Our target is a response regulator transcription factor from Actinomycetes, possibly just one domain of it.

Target sequence: MTADVQVWIVDDRPAFRRVAAAMISVSAGFTVAGEAASGEDAVELIRTRFGDETGLILMDINMPGIGGIEATRRIRDRHPELAVVLMSTYDTSDLPEEVSQCGAAGYVHKEALTPQLLTRLWRDLSPPTAPFRFRTPPL

Starting antibody Fv, with heavy (HC) and light (LC) variable domains each numbered sequentially: VH: EVQLQESGAELVRPGTSVKMSCKAAGYTSFNDIIGWVKQRPGHGLEWIGDIILFFGDTNYNEKFKGKATLTADTSSSTAYMQLSSLTSEDSALYYCARYSFGYGIILLYWGQGTLVTVSA VL: DIVMTQSPASLSASVGETVTITCRASENVGNFLTWYQQKQGKSPQLLVYNATNLMEGVPSRFSGSGSGTQFSLKINSLQPEDFGSYYCQHSATDQLTFGTGTKLEIK

The predicted pose of the binder on its target:
């Protein structure tokens, strides 16, 4: 009776949230727990809806408002048990320095997101308290 | 690069169905979305719907529900659109396009179009 | 559904003129607005994304502006290769509606 990893999808593009949700739905051991369209909404959603479950947040960097990096800082400050993995379309060589410094556990390129990547990512994030430790290879 | 290869022109009778294809080449993931667009002479572009290639998840413009059916074959990286109960209003050029999730670019790569002519 | 209305529906202009095409959304679409150019006999090509950003390879005489419900595409110093049709499209919802289109013809 192993509970699924609860995944929160945060991205300002409806089409990407739809792809991510579909990918997670076919990934054994993972369930979509919620979605948000902004960093501000993600912070509020986690504050009100996250319980004691095992959780993973897929967080887009480039969103209007506070953005993904600041949202990660706020969420990790209050919920250090939640793993946050940042996402973007940036080449990893071009990532802002803050990506590795905001409390995120890793980074994935959005086009590389697959069930296989999700499984590998989760395996490599254990233990959940380790510093920034996962990124996809460059495309 | 992604290249989209659409099937050839179709001349069909009213009341029948037609199925066209859009083969994606040059990408390594099956999680891309293929969209379909109708263009009648003098009527501009109409978005029909889209399909997530690997998962088969579909999303339709309400106007085209019951008219268009989108499917995919992940082993061949091919999306299909079937149009049913054809009328003269279905005579059009039909494009497929691959979405992009970057900086808001949705329909980045376009096929050459499939011409459908519905004639008695 | 969000309705996208372009104005004008057609436009005649001479080489060297400056033209502006507008796109109005019936609801706020933020900056999730894309412009496409379609030359006669060709597939549409992406011109502007996120309302204001030129696609790589697009000449700087093109510029996009606006947000929310009002958007414009401006073409400075019109060239012969700029004639064709222009379409806006929103991506603020999962219904990716195109604008009504603007045909740009040589005078």
């Amino acid at each position: 009776m192993t509970a699924d990893v609860q995944v929160w999808i945060v991205d300002d593009r409806p089409a990407f949230r739809r792809v991510a949700a579909a990918m997670i739905s076919v990934s054994a051991g993972f369930t979509v727990a919620g979605e948000a369209a902004s960093g501000e909404d993600a912070v509020e959603l986690i504050r009100t809806r996250f319980g004691d479950e095992t959780g993973l947040i897929l967080m887009d960097i480039n969103m209007p408002g506070i953005g993904g990096i600041e949202a990660t800082r706020r969420i990790r400050d209050r919920h250090p048990e939640l793993a946050v993995v940042l996402m973007s379309t940036y080449d990893t060589s071009d990532l802002p320095e803050e990506v590795s410094q905001c409390g995120a556990a890793g980074y994935v390129h959005k086009e590389a997101l697959t069930p296989q990547l999700l499984t590998r990512l989760w395996r490599d994030l254990s233990p959940p308290t380790a510093p920034f430790r996962f990124r996809t290879p460059p495309l | 690069e992604v290249q989209l290869q659409e099937s050839g022109a179709e001349l069909v009778r009213p009341g029948t169905s037609v199925k066209m294809s859009c083969k994606a080449a040059g990408y390594t993931s099956f999680n891309d979305i293929i969209g379909w667009v109708k263009q009648r002479p003098g009527h501009g572009l109409e978005w029909i719907g889209d399909i997530i290639l690997f998962f088969g998840d579909t999303n339709y413009n309400e106007k085209f529900k019951g008219k268009a059916t989108l499917t995919a074959d992940t082993s061949s990286s091919t999306a299909y659109m079937q149009l049913s109960s054809l009328t003269s209003e279905d005579s059009a050029l039909y494009y497929c396009a691959r979405y992009s999730f970057g900086y808001g670019i949705i329909l980045l790569y376009w096929g050459q179009g499939t011409l459908v002519t519905v004639s008695a | 559904d969000i309705v996208m209305t372009q104005s004008p529906a057609s436009l005649s202009a001479s080489v060297g003129e400056t033209v502006t095409i507008t796109c109005r959304a019936s609801e706020n679409v933020g900056n999730f607005l894309t412009w496409y150019q379609q030359k006669q006999g060709k597939s549409p090509q992406l011109l502007v994304y996120n309302a204001t950003n030129l696609m790589e390879g697009v000449p700087s005489r093109f510029s996009g502006s606006g947000s929310g419900t009002q958007f414009s595409l401006k073409i400075n110093s019109l060239q012969p290769e700029d004639f064709g049709s222009y379409y806006c499209q929103h991506s603020a919802t999962d219904q990716l509606t195109f604008g009504t289109g603007t045909k740009l013809e040589i005078k």

All structures and effects here are computed predictions, and real binding may differ.

We begin with LC N50Q in CDR-L2, and the predicted outcome, against the starting design as baseline, is a large loss. Asn50 hydrogen-bonds to Arg13 in a target loop, whereas the mutant cannot be placed reliably on the target. Glutamine offers the same amide one carbon farther out, so reach may be critical.

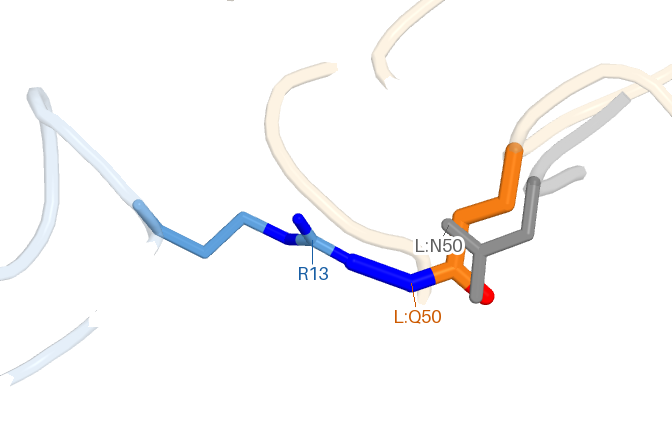
LC N50Q beside target Arg13, with the old side chain gray, the new one orange and target residues blue. Dashes in these pictures mark polar contacts in a single prediction; the text follows the consensus of the predictions, so the two can differ.

With HC N59W and LC T93H together, predicted association deteriorates sharply. HC Asn59 only grazes target Arg18, and LC Thr93 grazes target Pro14, yet the mutant has no dependable docking. The rings may crowd the interface, though we cannot say which replacement is responsible.

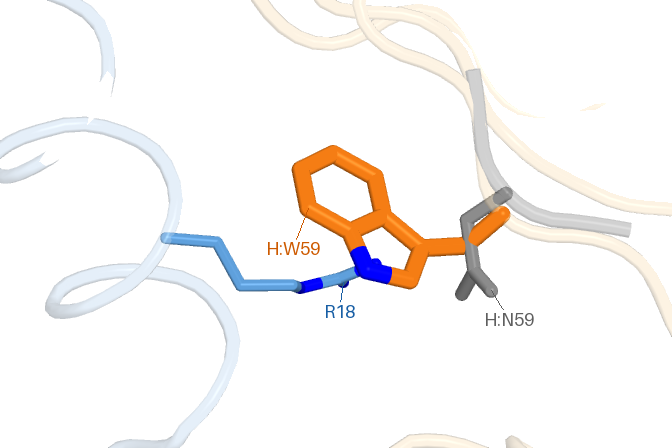
HC N59W near target Arg18.

Honestly, the LC F32M mutant looks like an improvement in predicted binding. Methionine lies against target Asp12 and Arg13, as the phenylalanine in this CDR-L1 position did, and neighboring LC Asn31 gains a hydrogen bond to Arg13. Perhaps a flexible chain accommodates this charged loop better than a rigid ring. This becomes our baseline.

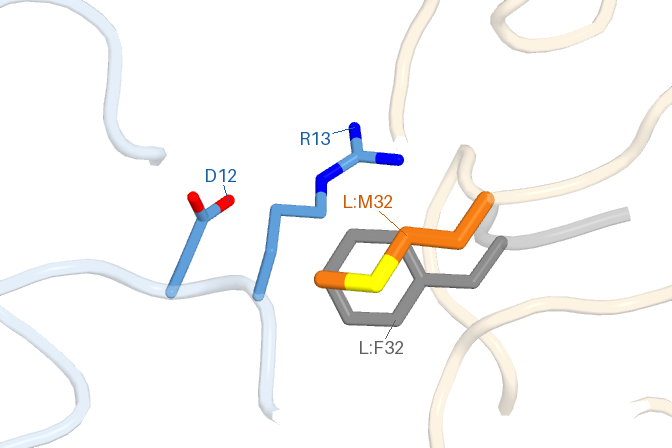
LC F32M with target Asp12 and Arg13.

Against the target, LC A92Y makes for an essentially unchanged binder in the prediction. Alanine and tyrosine alike only brush target Pro14 from CDR-L3. The bond from LC Asn31 to target Arg13 disappears at no evident cost, so that bond alone may not explain the previous gain. We keep alanine.

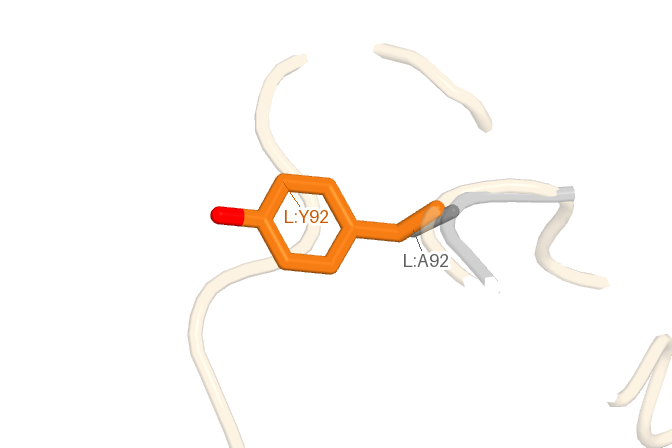
LC A92Y, with no target residue near enough to be drawn.

The computed outcome for HC I52Y is a heavy loss against the baseline. Ile52, in CDR-H2, rests against Arg18 and Val19 on a target helix, and with tyrosine there is no trustworthy arrangement of the complex. I suspect the space suits a compact, branched hydrocarbon and cannot take the longer ring.

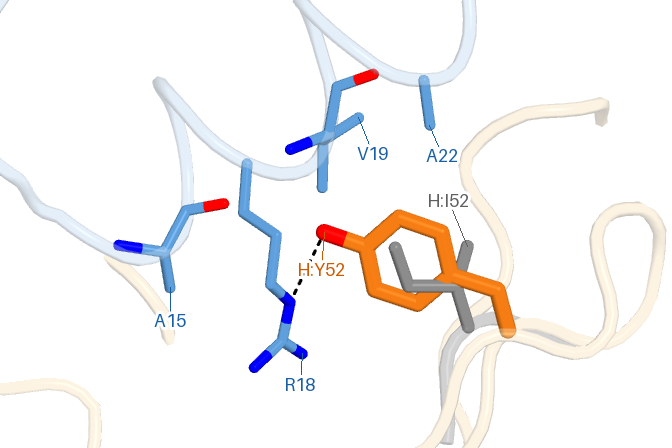
HC I52Y among target Ala15, Arg18, Val19 and Ala22.

With HC N31T and HC F55L, modelled association improves. In CDR-H1, Thr31 keeps the asparagine's contact with target Val19 but gives up its hydrogen bond to the target Leu113 backbone, while HC Ser29 gains one to the target Glu111 backbone. In CDR-H2, Leu55 still covers target Ala22 and Val26, without reaching Met23 as phenylalanine did. Both replacements may suit this hydrophobic helix face, but we cannot divide the credit. Both join the baseline.

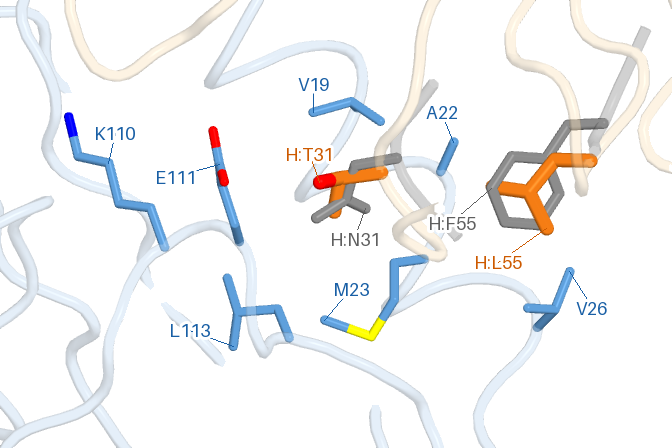
HC N31T and F55L with target Val19, Ala22, Met23, Val26, Lys110, Glu111 and Leu113.

The HC N59E mutant looks like a wash for predicted binding. You might expect a salt bridge with target Arg18, but glutamate remains as peripheral as asparagine. Elsewhere, the HC Gly104 backbone gains a hydrogen bond to target Arg13, without apparent benefit. The baseline stands.

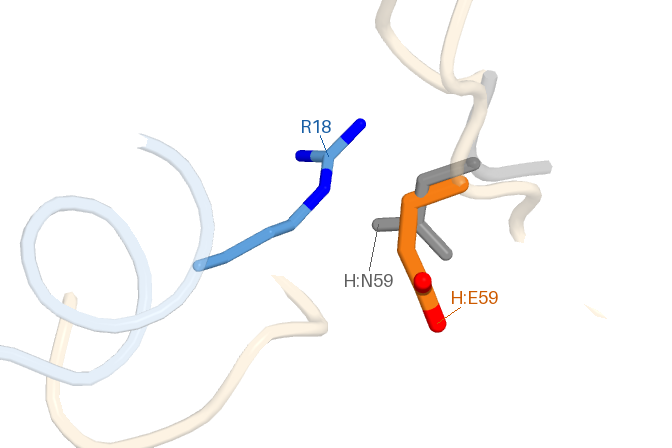
HC N59E near target Arg18.

Combining HC T58Q with LC A92W makes for a binder of about the same expected strength. HC position 58 skims target Arg18 before and after, and LC position 92 does likewise with target Pro14. Neither larger side chain finds anything more to hold, and we keep neither.

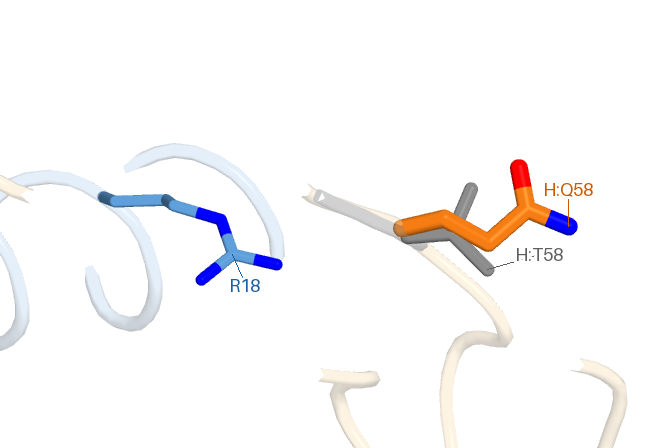
HC T58Q near target Arg18.

For HC I105S, the predicted outcome is a gain over the baseline. In CDR-H3, isoleucine contacts target Arg13 and Ala15, while serine retains only Arg13. But HC Tyr99 now meets Ala15, and the HC Gly104 backbone hydrogen-bonds to Arg13. My reading is that a smaller, polar side chain lets the loop settle more comfortably. We carry Ser105 forward.

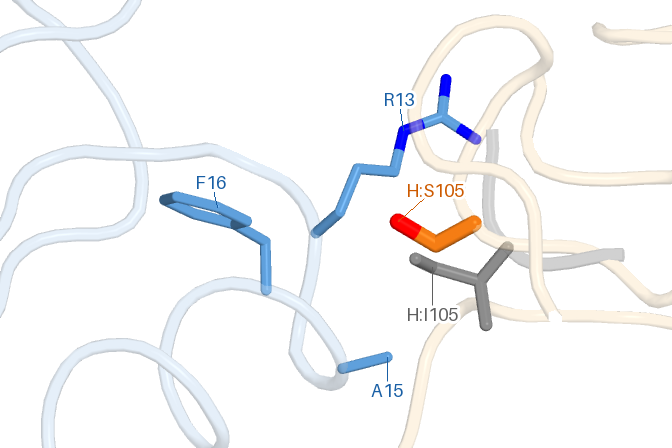
HC I105S with target Arg13, Ala15 and Phe16.

With HC G102R and LC S91N, computed association seems to hold. HC Arg102 leans on target Thr89, which glycine hardly reached, while LC Asn91, like serine, stays at the fringe of target Arg13 and Pro14. The added contact brings no clear return, so the baseline stays.

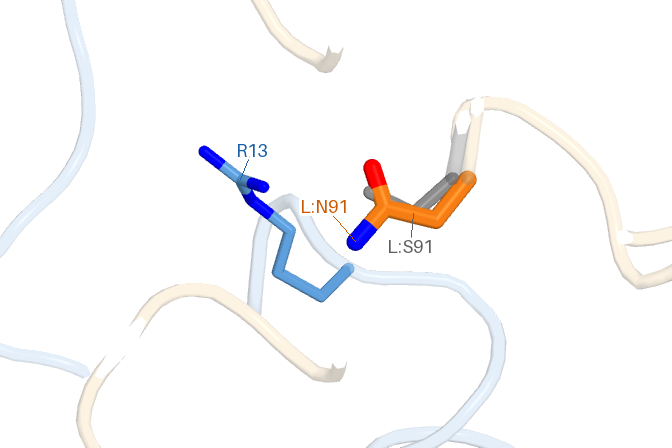
LC S91N near target Arg13.

The LC N31Y mutant also looks like a wash in the prediction. Asparagine hydrogen-bonds to target Arg13; tyrosine bonds to both Asp12 and Arg13 and lies against Arg13 and Pro64. The richer contacts do not explain the flat result, and we keep asparagine.

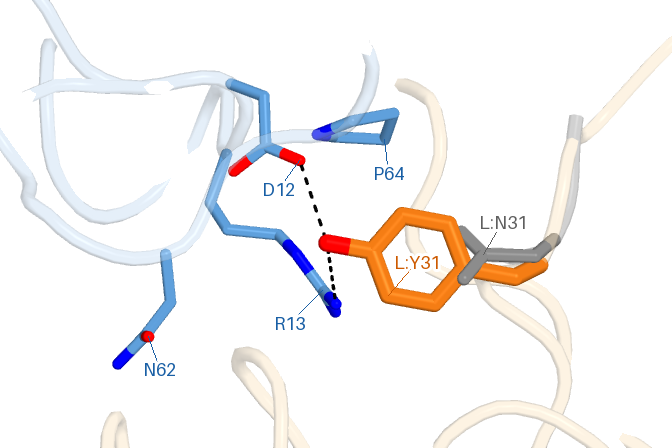
LC N31Y with target Asp12, Arg13, Asn62 and Pro64.

Against the target, HC F30Y makes for much the same predicted binder. Either ring nestles against target Met23, Thr114 and Pro115 from CDR-H1. The shared aromatic surface presumably does the work, with the hydroxyl merely tolerated. Phenylalanine stays.

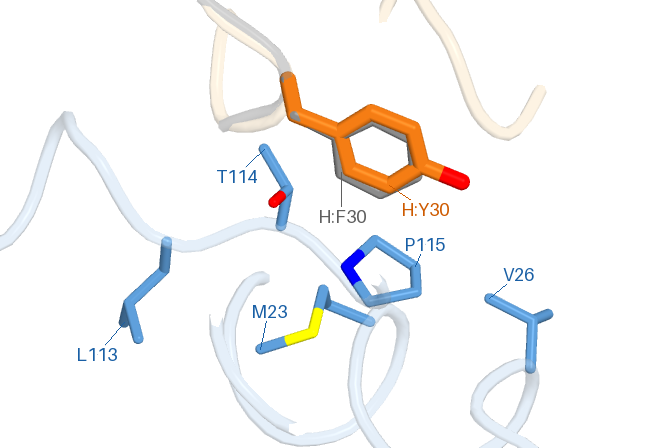
HC F30Y with target Met23, Val26, Leu113, Thr114 and Pro115.

The modelled outcome for HC D50V with HC G104Y is a large loss relative to the baseline. Asp50 forms a salt bridge with target Arg18, whereas valine has no lasting contact, and HC Asp57 also loses its backbone hydrogen bond to Arg18. Tyr104 keeps glycine's backbone bond to target Arg13 and adds packing there, while HC Ile33 picks up target Val19. Removing the arginine's charge partner is the likelier cause, although replacing a flexible glycine could also hurt.

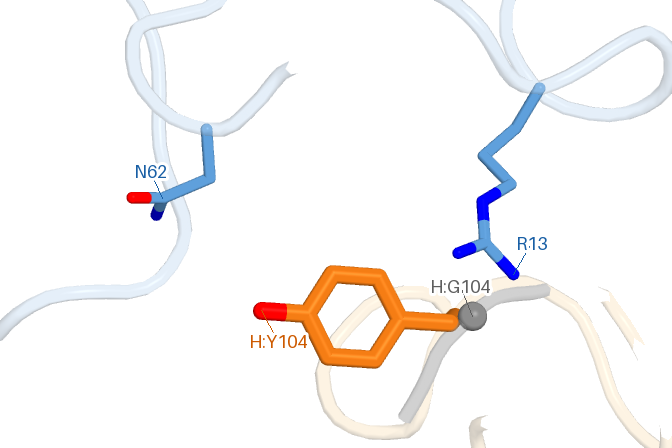
HC G104Y with target Arg13 and Asn62.

With HC G102R alone, predicted association holds steady. Arginine again turns a glancing approach to target Thr89 into real packing, but that loop residue seems to offer little reward. We keep glycine.

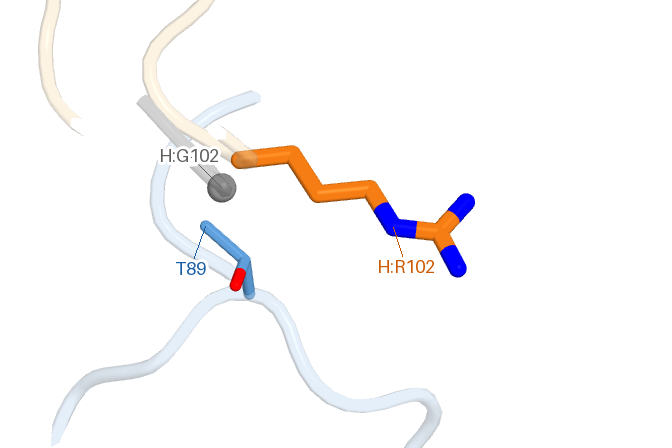
HC G102R beside target Thr89.

Honestly, the HC F101L mutant looks like a step backward in predicted binding. Phenylalanine spans target Ala15, Phe16 and Val19 from CDR-H3, while leucine reaches only Phe16. HC Tyr99 loses target Ala15 too, and a new contact from HC Ile33 to target Val19 does not compensate. This patch appears to need the ring's breadth, so Phe101 stays.

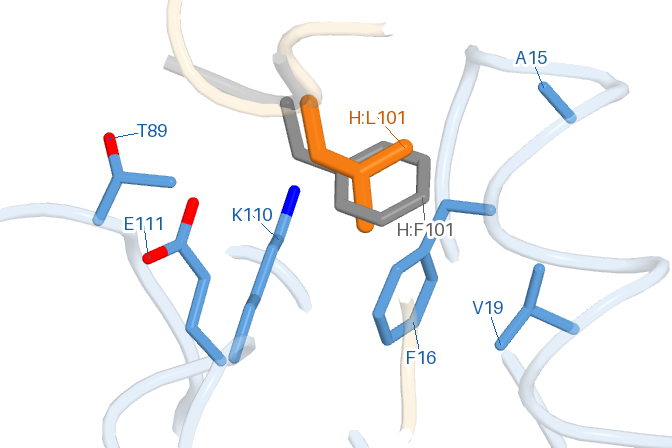
HC F101L with target Ala15, Phe16, Val19, Thr89, Lys110 and Glu111.

Pairing HC F30Y with HC G102R makes for no real change in expected binding. Tyr30 keeps the phenylalanine's contacts with target Met23, Thr114 and Pro115. Arg102 now only skirts target Thr89, as glycine did, along with Asp91, and HC Ile33 meets target Val19. Each was neutral alone, and we adopt neither.

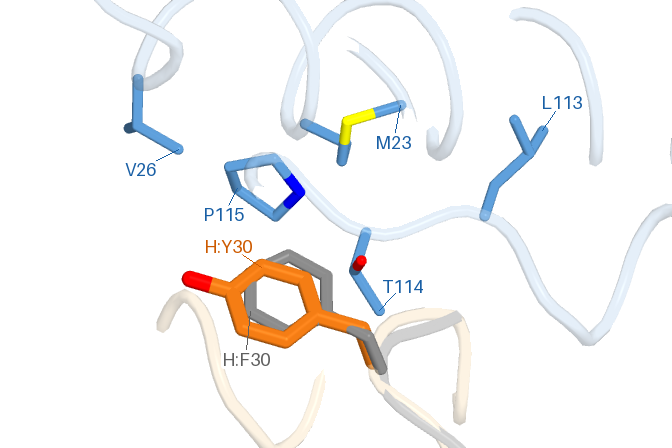
HC F30Y among target Met23, Val26, Leu113, Thr114 and Pro115.

Our best design therefore carries LC F32M with HC N31T, F55L and I105S. It is predicted to bind far better than the start, with a confidently modelled interface.

Final sequence: VH: EVQLQESGAELVRPGTSVKMSCKAAGYTSFTDIIGWVKQRPGHGLEWIGDIILFLGDTNYNEKFKGKATLTADTSSSTAYMQLSSLTSEDSALYYCARYSFGYGSILLYWGQGTLVTVSA VL: DIVMTQSPASLSASVGETVTITCRASENVGNMLTWYQQKQGKSPQLLVYNATNLMEGVPSRFSGSGSGTQFSLKINSLQPEDFGSYYCQHSATDQLTFGTGTKLEIK

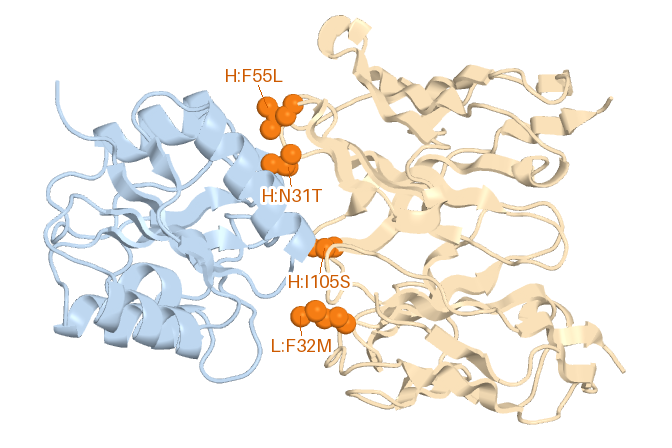
The final complex, with the target pale blue, the binder pale orange and side chains that differ from the start as orange spheres.

So what does this target want? The predictions favor well-placed polar partners for its Arg13 and Arg18. Arg18 takes the acidic HC Asp50 and Asp57. Arg13 takes the short amide of LC Asn50, a bond from LC position 31 and the backbone of HC Gly104, with flexible LC Met32 and small HC Ser105 alongside.

Along the target helix from Ala15 to Val26, they favor hydrophobic shapes of matching size: aromatic HC Phe101 and Tyr99, compact HC Ile52, and HC Thr31 and Leu55 as a pair. An aromatic ring at HC position 30 covers target Met23, Thr114 and Pro115, while HC Ser29 bonds to the target Glu111 backbone.

They argue against lengthening LC Asn50, putting tyrosine at HC position 52 or shrinking HC Phe101, and against the pairs HC D50V with G104Y and HC N59W with LC T93H. Extra bulk at LC positions 31 and 92 or HC position 102 is tolerated but brings no predicted gain. Here, fit appears to matter more than added contact.